# Reading an Hfq surface, one mutation at a time

S63 is the odd one out on this patch of the target. It is a small polar residue in a strand, with greasy I62, I65 and M66 close by. A binder here has to satisfy a hydroxyl and open strand backbone while also covering a good deal of hydrophobic surface.

The target is the RNA-binding protein Hfq from Pseudomonadota, a bacterial protein best known for helping small RNAs pair with messenger RNAs.

Target sequence: MSNDKKQNLQDVFLNTVRKNKTALTIFLVNGVKLQGVVTWFDNFCVLLKREGQIQLVYKHAISTIMPSQPVQLFDKDEGEDESAD

Around S63, the target offers F27 and K33 on neighbouring strands, a helix carrying K6, L9, Q10, F13 and L14, and a loop with P70, V71 and L73. The binder is a nanobody, and its long CDR3 does most of the touching.

Starting nanobody: QVQLQESGGGLVQAGGSLRLSCAASGSILSIYPVGWYRQAPGKEREFVAGISQDDGTDYADSVKGRFTISRDNAKNTVYLQMNSLKPEDTAVYYCAVLVGILLNGAAFREEYFPYWGQGTQVTVSS

Predicted complex (target, then binder):
Amino acid sequence: MSNDKKQNLQDVFLNTVRKNKTALTIFLVNGVKLQGVVTWFDNFCVLLKREGQIQLVYKHAISTIMPSQPVQLFDKDEGEDESAD
Amino acid sequence: QVQLQESGGGLVQAGGSLRLSCAASGSILSIYPVGWYRQAPGKEREFVAGISQDDGTDYADSVKGRFTISRDNAKNTVYLQMNSLKPEDTAVYYCAVLVGILLNGAAFREEYFPYWGQGTQVTVSS
Repeated sequence: MSNDKKQNLQDVFLNTVRKNKTALTIFLVNGVKLQGVVTWFDNFCVLLKREGQIQLVYKHAISTIMPSQPVQLFDKDEGEDESAD
Repeated sequence: QVQLQESGGGLVQAGGSLRLSCAASGSILSIYPVGWYRQAPGKEREFVAGISQDDGTDYADSVKGRFTISRDNAKNTVYLQMNSLKPEDTAVYYCAVLVGILLNGAAFREEYFPYWGQGTQVTVSS
């Protein structure tokens, strides 16, 4: 039950920042910082684009995903774009 | 613009209790990671307690068993219940929010939190 709630929020968050092309800082578990925009994600990884380059980042390597600006979640029409389904 | 406001600080005798509150506009405190930090005079700011987006909690060793972080999603408010207060708990207490996600049991590192309140003074007399 808690795992389903956690996965749903993560997917909503990632889908929102992908659609809005929100600049992100991603802190890795080893202390490395990455910056970029999410272009695609699934249950295991995120594709992060910066300056024309794309990196594959595995979720198990991520400690923090921090957007550069506040992200609005849970819009009334959030069901129109179901890329994760 | 994210704006946080702490309340509930004050003067209390050793052994007493206080409950700090952190409020914000919108629903950000009901869904995002929130941390409490404190800074005593002449000391570095330190982590006190945190609650993640999935309601997991963590505490500094110095407050474990005495302090409890919680949130009330209906009020969009995060609380720090402080019991058995000691003079060494005297500090300015800050709440901070990550409008983002903590993964893989990440620690509540100060650098992960971009938005901070102004702080509330807690003074514990002996």

Numbering runs straight along each chain, not by an antibody scheme. Every verdict on binding here comes from judging the interface in a predicted structure; nothing has been measured. Each design is compared with the baseline, the best design so far, and its mutations carry forward only if it is predicted to do better.

## L103M + Y112M

The binder's L103, in CDR3, sits against the target's I62 and pairs backbone to backbone with S63. Y112, further along the loop, covers F27 and T64 and hydrogen-bonds to S63. True or false: the L103M + Y112M variant binds the target less tightly than the baseline does?

True, by prediction: it binds less tightly, and the baseline stays. M103 keeps the backbone pairing and reaches K59 and I65 as well. M112 still covers F27 and T64 but loses the bond to S63, probably because methionine has no hydroxyl to offer. The two mutations aren't separated, so neither can take the blame alone.

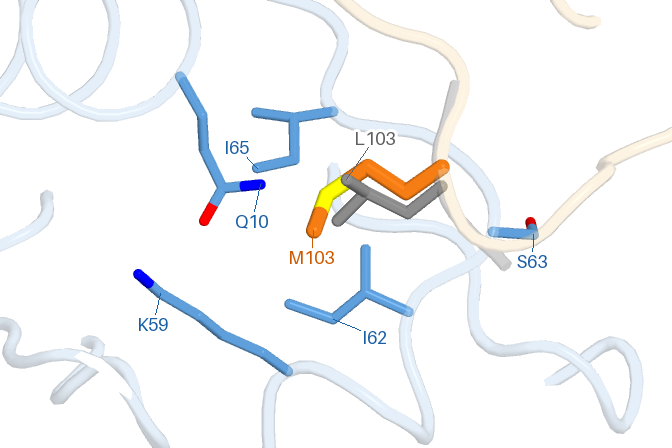
L103M on the binder, with the target's Q10, K59, I62, S63 and I65; the old side chain is gray, the new one orange and the target's residues blue. The close-ups each come from a single predicted structure, whose polar contacts are dashed; the text counts only contacts that most of the models share.

## V99I + L103V

V99 is a CDR3 residue resting on the target's P70, and L103 is again the leucine beside I62. Would V99I + L103V hurt how this binder sticks to the target?

Yes, it's predicted to hurt, so nothing carries forward. I99 still rests on P70, and V103 touches I62, S63 and I65 with its backbone pairing intact. The binder's D55 even gains a salt bridge with K6, while V2 lets go of P70. The contacts don't clearly explain the loss.

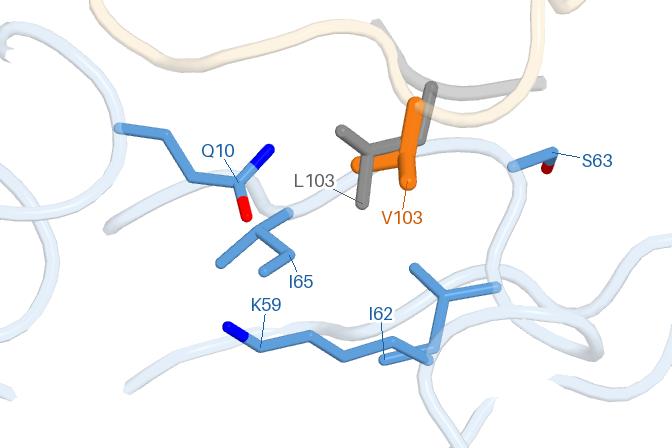
L103V on the binder, near the target's Q10, K59, I62, S63 and I65.

## V99L

Here V99 changes by itself, from valine to the longer leucine, at the spot facing the target's P70. Does V99L reduce binding to the target?

No, the prediction is that it increases it, and V99L joins the baseline. L99 stays on P70, while the binder's V2 gives up its own contact there. A plausible reason is that the larger greasy side chain covers the proline better.

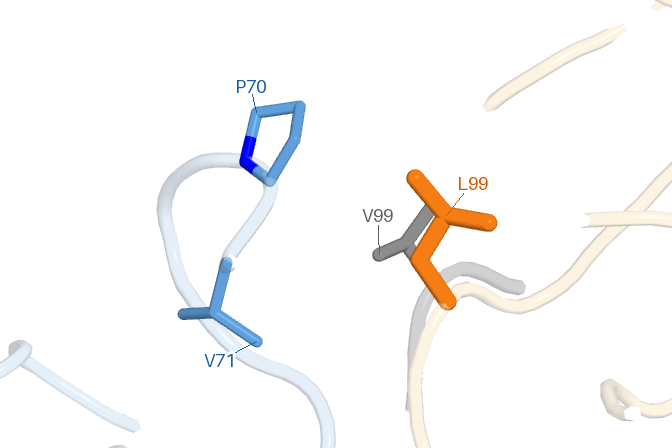
V99L on the binder, beside the target's P70 and V71.

## L103Y + Y112M

In the new baseline, L103 touches the target's I62 and I65 and pairs with the backbone of S63. Y112 covers F27 and T64. What is the impact of L103Y + Y112M on the binding strength of this binder?

Predicted binding strength decreases, and the baseline stands. Y103 makes more contacts than leucine did, including a hydrogen bond to Q10. But the binder's N104 loses its side-chain bonds to the backbone of K59 and H60, and I101 swaps I65 for L9. Perhaps the bulky tyrosine unsettles its neighbours, though Y112M changes at the same time.

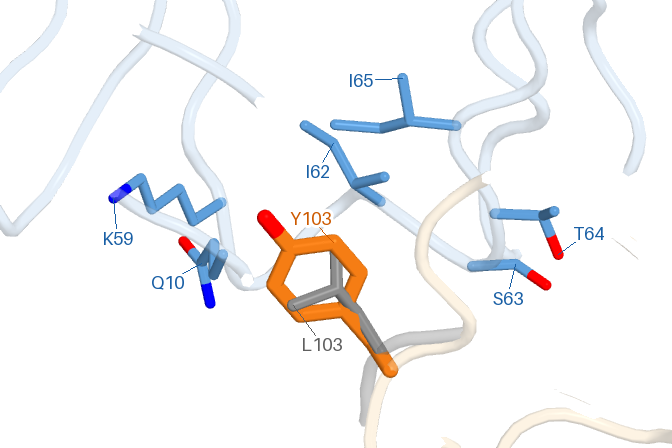
L103Y on the binder, with the target's Q10, K59, I62, S63, T64 and I65.

## L99R + Y112F

The newly adopted L99 lies on the target's P70, and Y112 covers F27 and T64. One mutation brings in a positive charge; the other only removes a hydroxyl. In the computational model, does L99R + Y112F tighten or loosen the complex with the target?

It loosens the modelled complex, so L99 and Y112 both stay. R99 still touches P70 and forms a salt bridge with E78, and F112 keeps both of its contacts. Elsewhere, L103 loses I65 and P114 loses M66. The new charge pair may simply not repay the lost greasy contact.

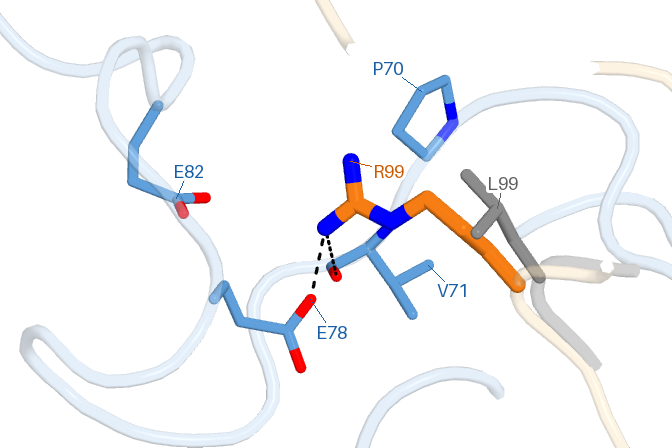
L99R on the binder, near the target's P70, V71, E78 and E82.

## Y32D + N104D

Y32, in CDR1, rests on the target's L73. N104, in CDR3, uses its side chain to hydrogen-bond to the backbone of K59, H60 and I62, and it also touches H60. How's binding affected by turning both into aspartate?

Very negatively, according to the prediction, and neither mutation is kept. The model can't place this variant with confidence, so there are no new contacts to trust. Aspartate at 32 puts a charge where an aromatic ring met a leucine, which is a likely part of the problem, but the pair is never split.

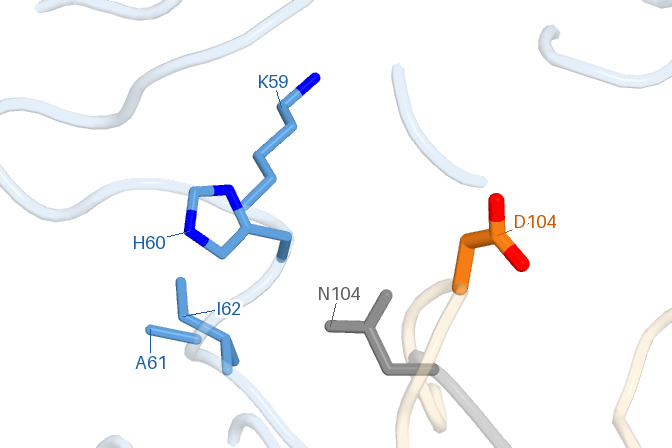
N104D on the binder, facing the target's K59, H60, A61 and I62.

## L103D

L103 still sits on the target's I62 and I65, its backbone paired with S63. Now it alone becomes aspartate. True or false: the L103D variant binds the target less tightly than the baseline does?

True, and by a wide margin in the prediction; leucine stays. The model has no reliable placement for the variant. With only one mutation in play, the likely reason is simple: a negative charge is a poor partner for two isoleucines.

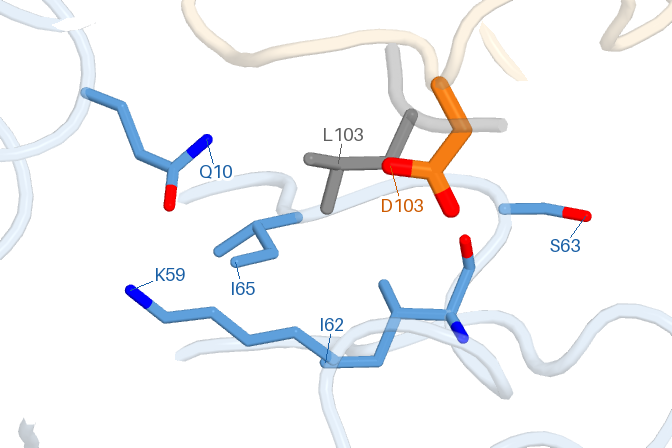
L103D laid onto the earlier design's pose, with the target's Q10, K59, I62, S63 and I65.

## L103I

The same leucine, with the same partners in I62, I65 and S63, now becomes isoleucine, which has the same atoms branched differently. Would L103I hurt how this binder sticks to the target?

Yes, it's predicted to hurt, though far less than the aspartate does, and the baseline stays. I103 keeps every contact leucine had. The contact list therefore can't explain the drop; a difference in how the branched side chain fits is only a guess.

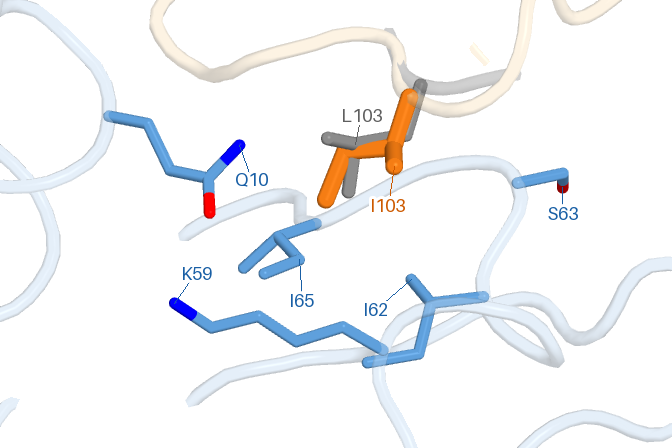
L103I on the binder, among the target's Q10, K59, I62, S63 and I65.

## D58K + Y112E

D58, in CDR2, has no steady contact with the target. Y112 covers F27 and T64, and here it trades its aromatic ring for an acid. Does D58K + Y112E reduce binding to the target?

No, it's predicted to increase it, and both mutations carry forward. E112 still covers F27 and T64 and adds a hydrogen bond to T64. Nearby, the binder's E111 forms a salt bridge with K33, and N104 pairs backbone to backbone with I62. An acid probably suits this spot because it can bond with the target's hydroxyls. K58 still touches nothing steadily, and its share of the gain is unknown.

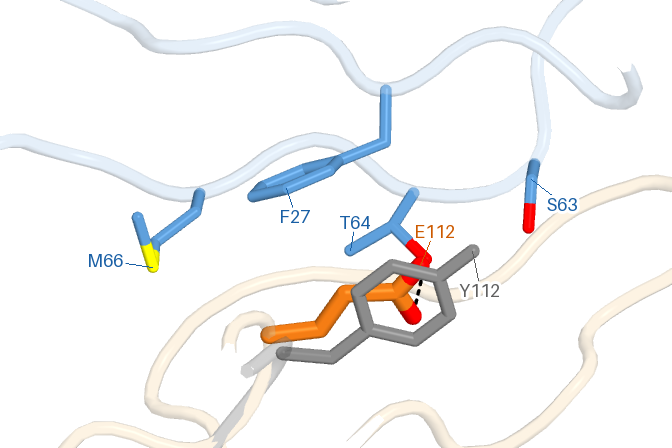
Y112E on the binder, beside the target's F27, S63, T64 and M66.

## G100A

G100 lies between two busy CDR3 residues and only grazes the target's F13, I65 and P67. The mutation adds a single methyl group. What is the impact of G100A on the binding strength of this binder?

Predicted binding strength drops sharply, and glycine stays. The variant has no dependable pose. Since this mutation stands alone, the inference is that the loop needs glycine here, either for its freedom of shape or because there is no room for even a methyl.

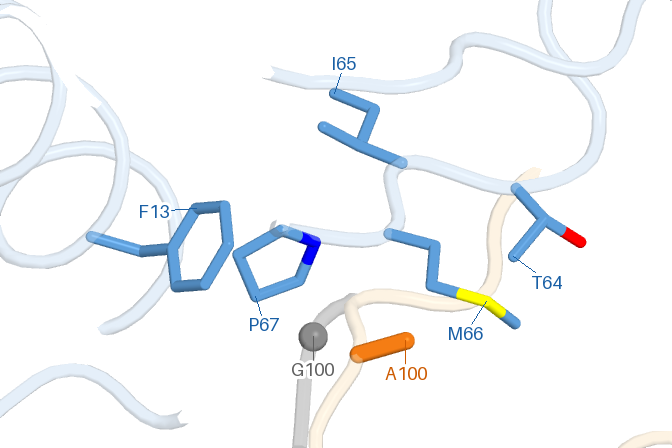
G100A on the binder, near the target's F13, T64, I65, M66 and P67.

## I101L + L103I

I101 covers the target's Q10, F13 and I65 and pairs with the backbone of I65. L103 touches K59, I62 and I65 and pairs with S63. The two swap identities. In the computational model, does I101L + L103I tighten or loosen the complex with the target?

Neither; the predicted strength is about the same, and the baseline stays as it was. L101 adds L14, I103 adds Q10, and both backbone pairings survive. The binder's I31 loses F74. The total greasy bulk is unchanged, which may be why the swap is tolerated.

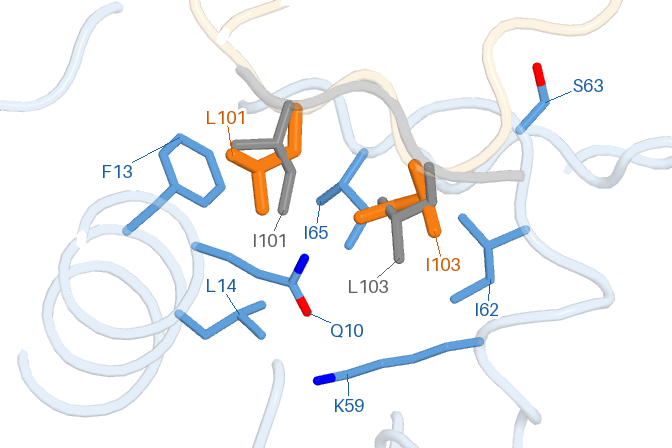
I101L and L103I on the binder, with the target's Q10, F13, L14, K59, I62, S63 and I65.

## N104V + A107K

N104 hydrogen-bonds through its side chain to the backbone of the target's K59, touches H60, and pairs its own backbone with I62. A107 only brushes S63. How's binding affected by N104V + A107K?

Positively, the model predicts, and both mutations join the baseline. V104 has no steady contact left. K107, however, rests on V29 and hydrogen-bonds to S63 through its backbone. The binder's I101 also reaches L14, R109 bonds to the backbone of L28, and E112 bonds to S63. The new contacts around K107 may outweigh what the asparagine gave, but the pair isn't split.

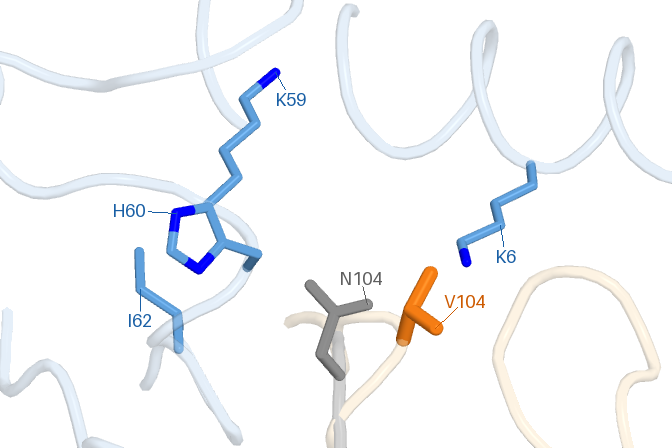
N104V on the binder, near the target's K6, K59, H60 and I62.

## E111F + Y115W

E111 covers the target's F27 and forms a salt bridge with K33. Y115 lightly touches P70. Both become large aromatics. True or false: the E111F + Y115W variant binds the target less tightly than the baseline does?

True, and much less tightly by prediction; E111 and Y115 stay. The variant can't be placed reliably. Phenylalanine has no charge to offer K33, which may matter, but Y115W could be just as responsible.

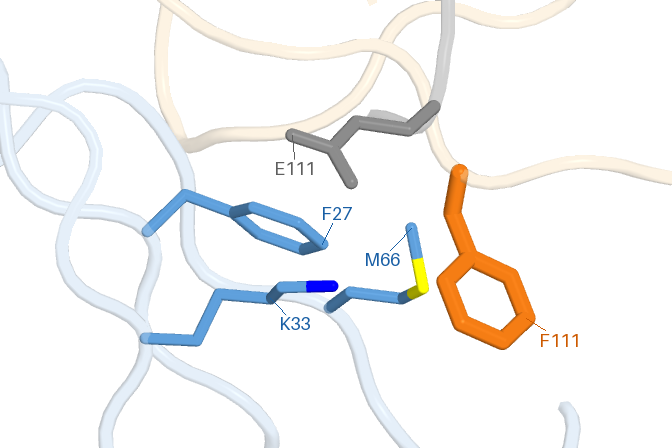
E111F laid onto the earlier design's pose, with the target's F27, K33 and M66.

## D54W + E112V

D54, in CDR2, rests against the target's K6. E112 covers F27 and T64 and hydrogen-bonds to both S63 and T64. Would D54W + E112V hurt how this binder sticks to the target?

Yes, it's predicted to hurt badly, and neither mutation is adopted. W54 stays on K6 and bonds to its backbone. V112 keeps F27 and T64 but loses both hydrogen bonds, as expected of a side chain with no polar group. K107 also loses V29 and S63, and I101 loses L14. How much each mutation contributes is unresolved.

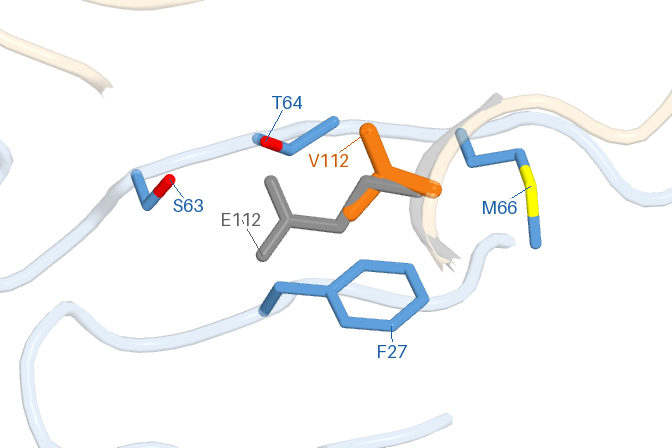
E112V on the binder, beside the target's F27, S63, T64 and M66.

## A106G + K107R

A106 just grazes the target's S63. K107 covers V29 and bonds to S63 through its backbone. Does A106G + K107R reduce binding to the target?

Yes, it's predicted to reduce it greatly, and the baseline holds. No trustworthy pose emerges. Arginine keeps lysine's positive charge, so charge alone doesn't account for the fall. The extra flexibility of glycine is one possibility, but these two mutations are tested only together.

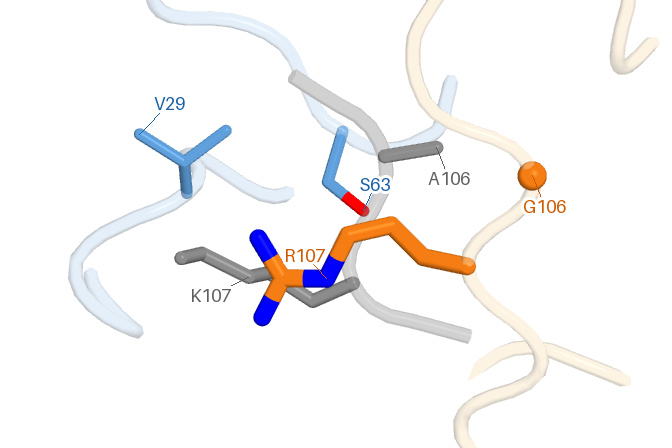
K107R and A106G on the binder, near the target's V29 and S63.

## V104N + R109L

V104 has no steady contact with the target, and this mutation brings back the original asparagine. R109 uses its side chain to hydrogen-bond to the backbone of L28 and V29. What is the impact of V104N + R109L on the binding strength of this binder?

Predicted binding strength decreases, so V104 and R109 stay. N104 recovers its contacts with K59, H60 and I62, yet the design still falls behind. L109 touches nothing steadily, and its greasy side chain can't replace arginine's hydrogen bonds. That loss is a likely contributor, though not an isolated one.

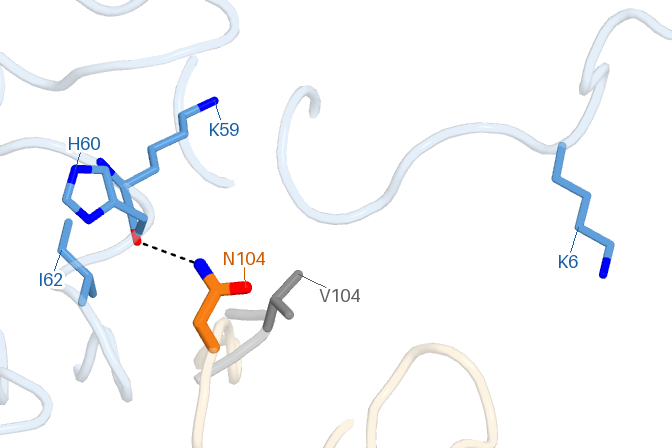
V104N on the binder, facing the target's K6, K59, H60 and I62.

## I101V + F113Y

I101 now covers the target's Q10, F13, L14 and I65, with its backbone paired to I65. F113 barely meets M66. In the computational model, does I101V + F113Y tighten or loosen the complex with the target?

It loosens the modelled complex, and the baseline stays. V101 keeps F13, I65 and the backbone pairing but no longer reaches Q10 or L14, as its smaller size would suggest. Y113 has no steady contact, and its part in the result is unclear.

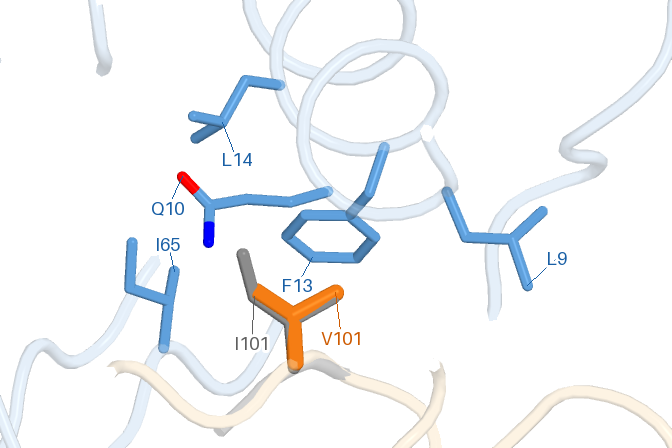
I101V on the binder, with the target's L9, Q10, F13, L14 and I65.

## Y32F + R109Q

Y32 rests on the target's L73 and hydrogen-bonds to the backbone of V71. R109 bonds to the backbone of L28 and V29. How's binding affected by Y32F + R109Q?

Very negatively, by prediction, and both original residues stay. F32 keeps L73 but has no hydroxyl with which to bond to V71. Q109 makes no steady contact, and K107 shifts, giving up V29 and S63 for a side-chain bond to the backbone of V29. Two polar anchors go at once, which may explain the size of the drop.

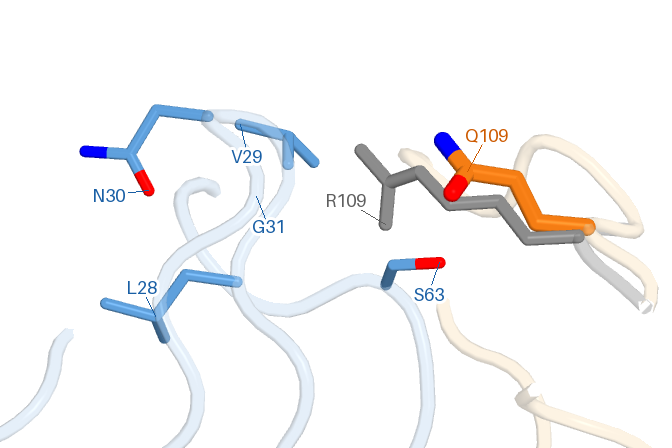
R109Q on the binder, near the target's L28, V29, N30, G31 and S63.

## Y32T + P114L

Y32 holds the same two partners, L73 and the backbone of V71. P114 covers the target's M66. True or false: the Y32T + P114L variant binds the target less tightly than the baseline does?

True, and far less tightly by prediction; the baseline stands. T32 has no steady contact, which fits a side chain much smaller than tyrosine. L114 only skims M66, the binder's L98 loses M66 too, and E112 drops its bond to S63. The blame can't be divided between the two mutations.

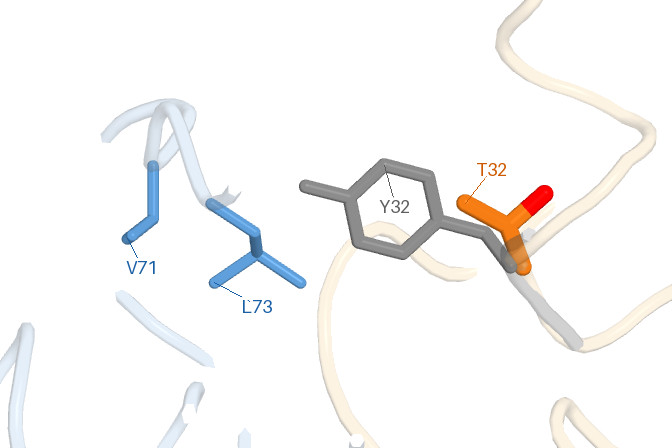
Y32T on the binder, beside the target's V71 and L73.

## The best design

The best design is the baseline that N104V + A107K produced. It carries V99L, D58K, Y112E, N104V and A107K, and it is predicted to bind far better than the starting nanobody, through a confidently modelled interface.

Best nanobody: QVQLQESGGGLVQAGGSLRLSCAASGSILSIYPVGWYRQAPGKEREFVAGISQDDGTKYADSVKGRFTISRDNAKNTVYLQMNSLKPEDTAVYYCAVLLGILLVGAKFREEEFPYWGQGTQVTVSS

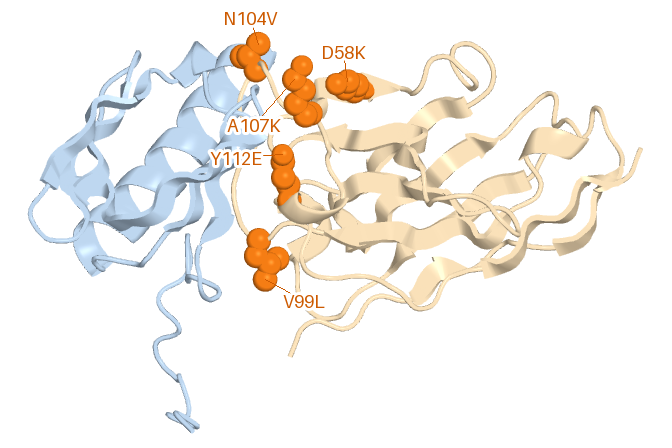
The whole final complex, with the target in pale blue, the binder in pale orange and the side chains that differ from the start as orange spheres.

## What this target wants from a binder

The predictions favor a greasy CDR3 core that pairs with the target's strand. At 103, leucine is the safest choice: aspartate alone is very damaging and isoleucine alone is worse, although isoleucine is tolerated when 101 becomes leucine. Position 101 wants a full-sized aliphatic for F13, L14 and I65. Position 99 favors leucine against P70, and position 100 should stay glycine.

Around that core, the predictions favor well-placed polar groups. Glutamate at 112 suits S63 and T64, and glutamate at 111 suits F27 and K33. Arginine at 109 holds the backbone of L28 and V29, and tyrosine at 32 serves L73 and V71. Every design that changes 32, 109 or 111 is predicted to do worse, but always with a second mutation present, so those lessons are strong hints, not proof. The same doubt covers lysine at 107 and valine at 104, which arrive together.

What to avoid is a charge facing the isoleucines, extra bulk at the glycine, and the loss of a side chain that bonds to the target's backbone. Counting contacts isn't enough either: several designs gain contacts and are still predicted to bind less well.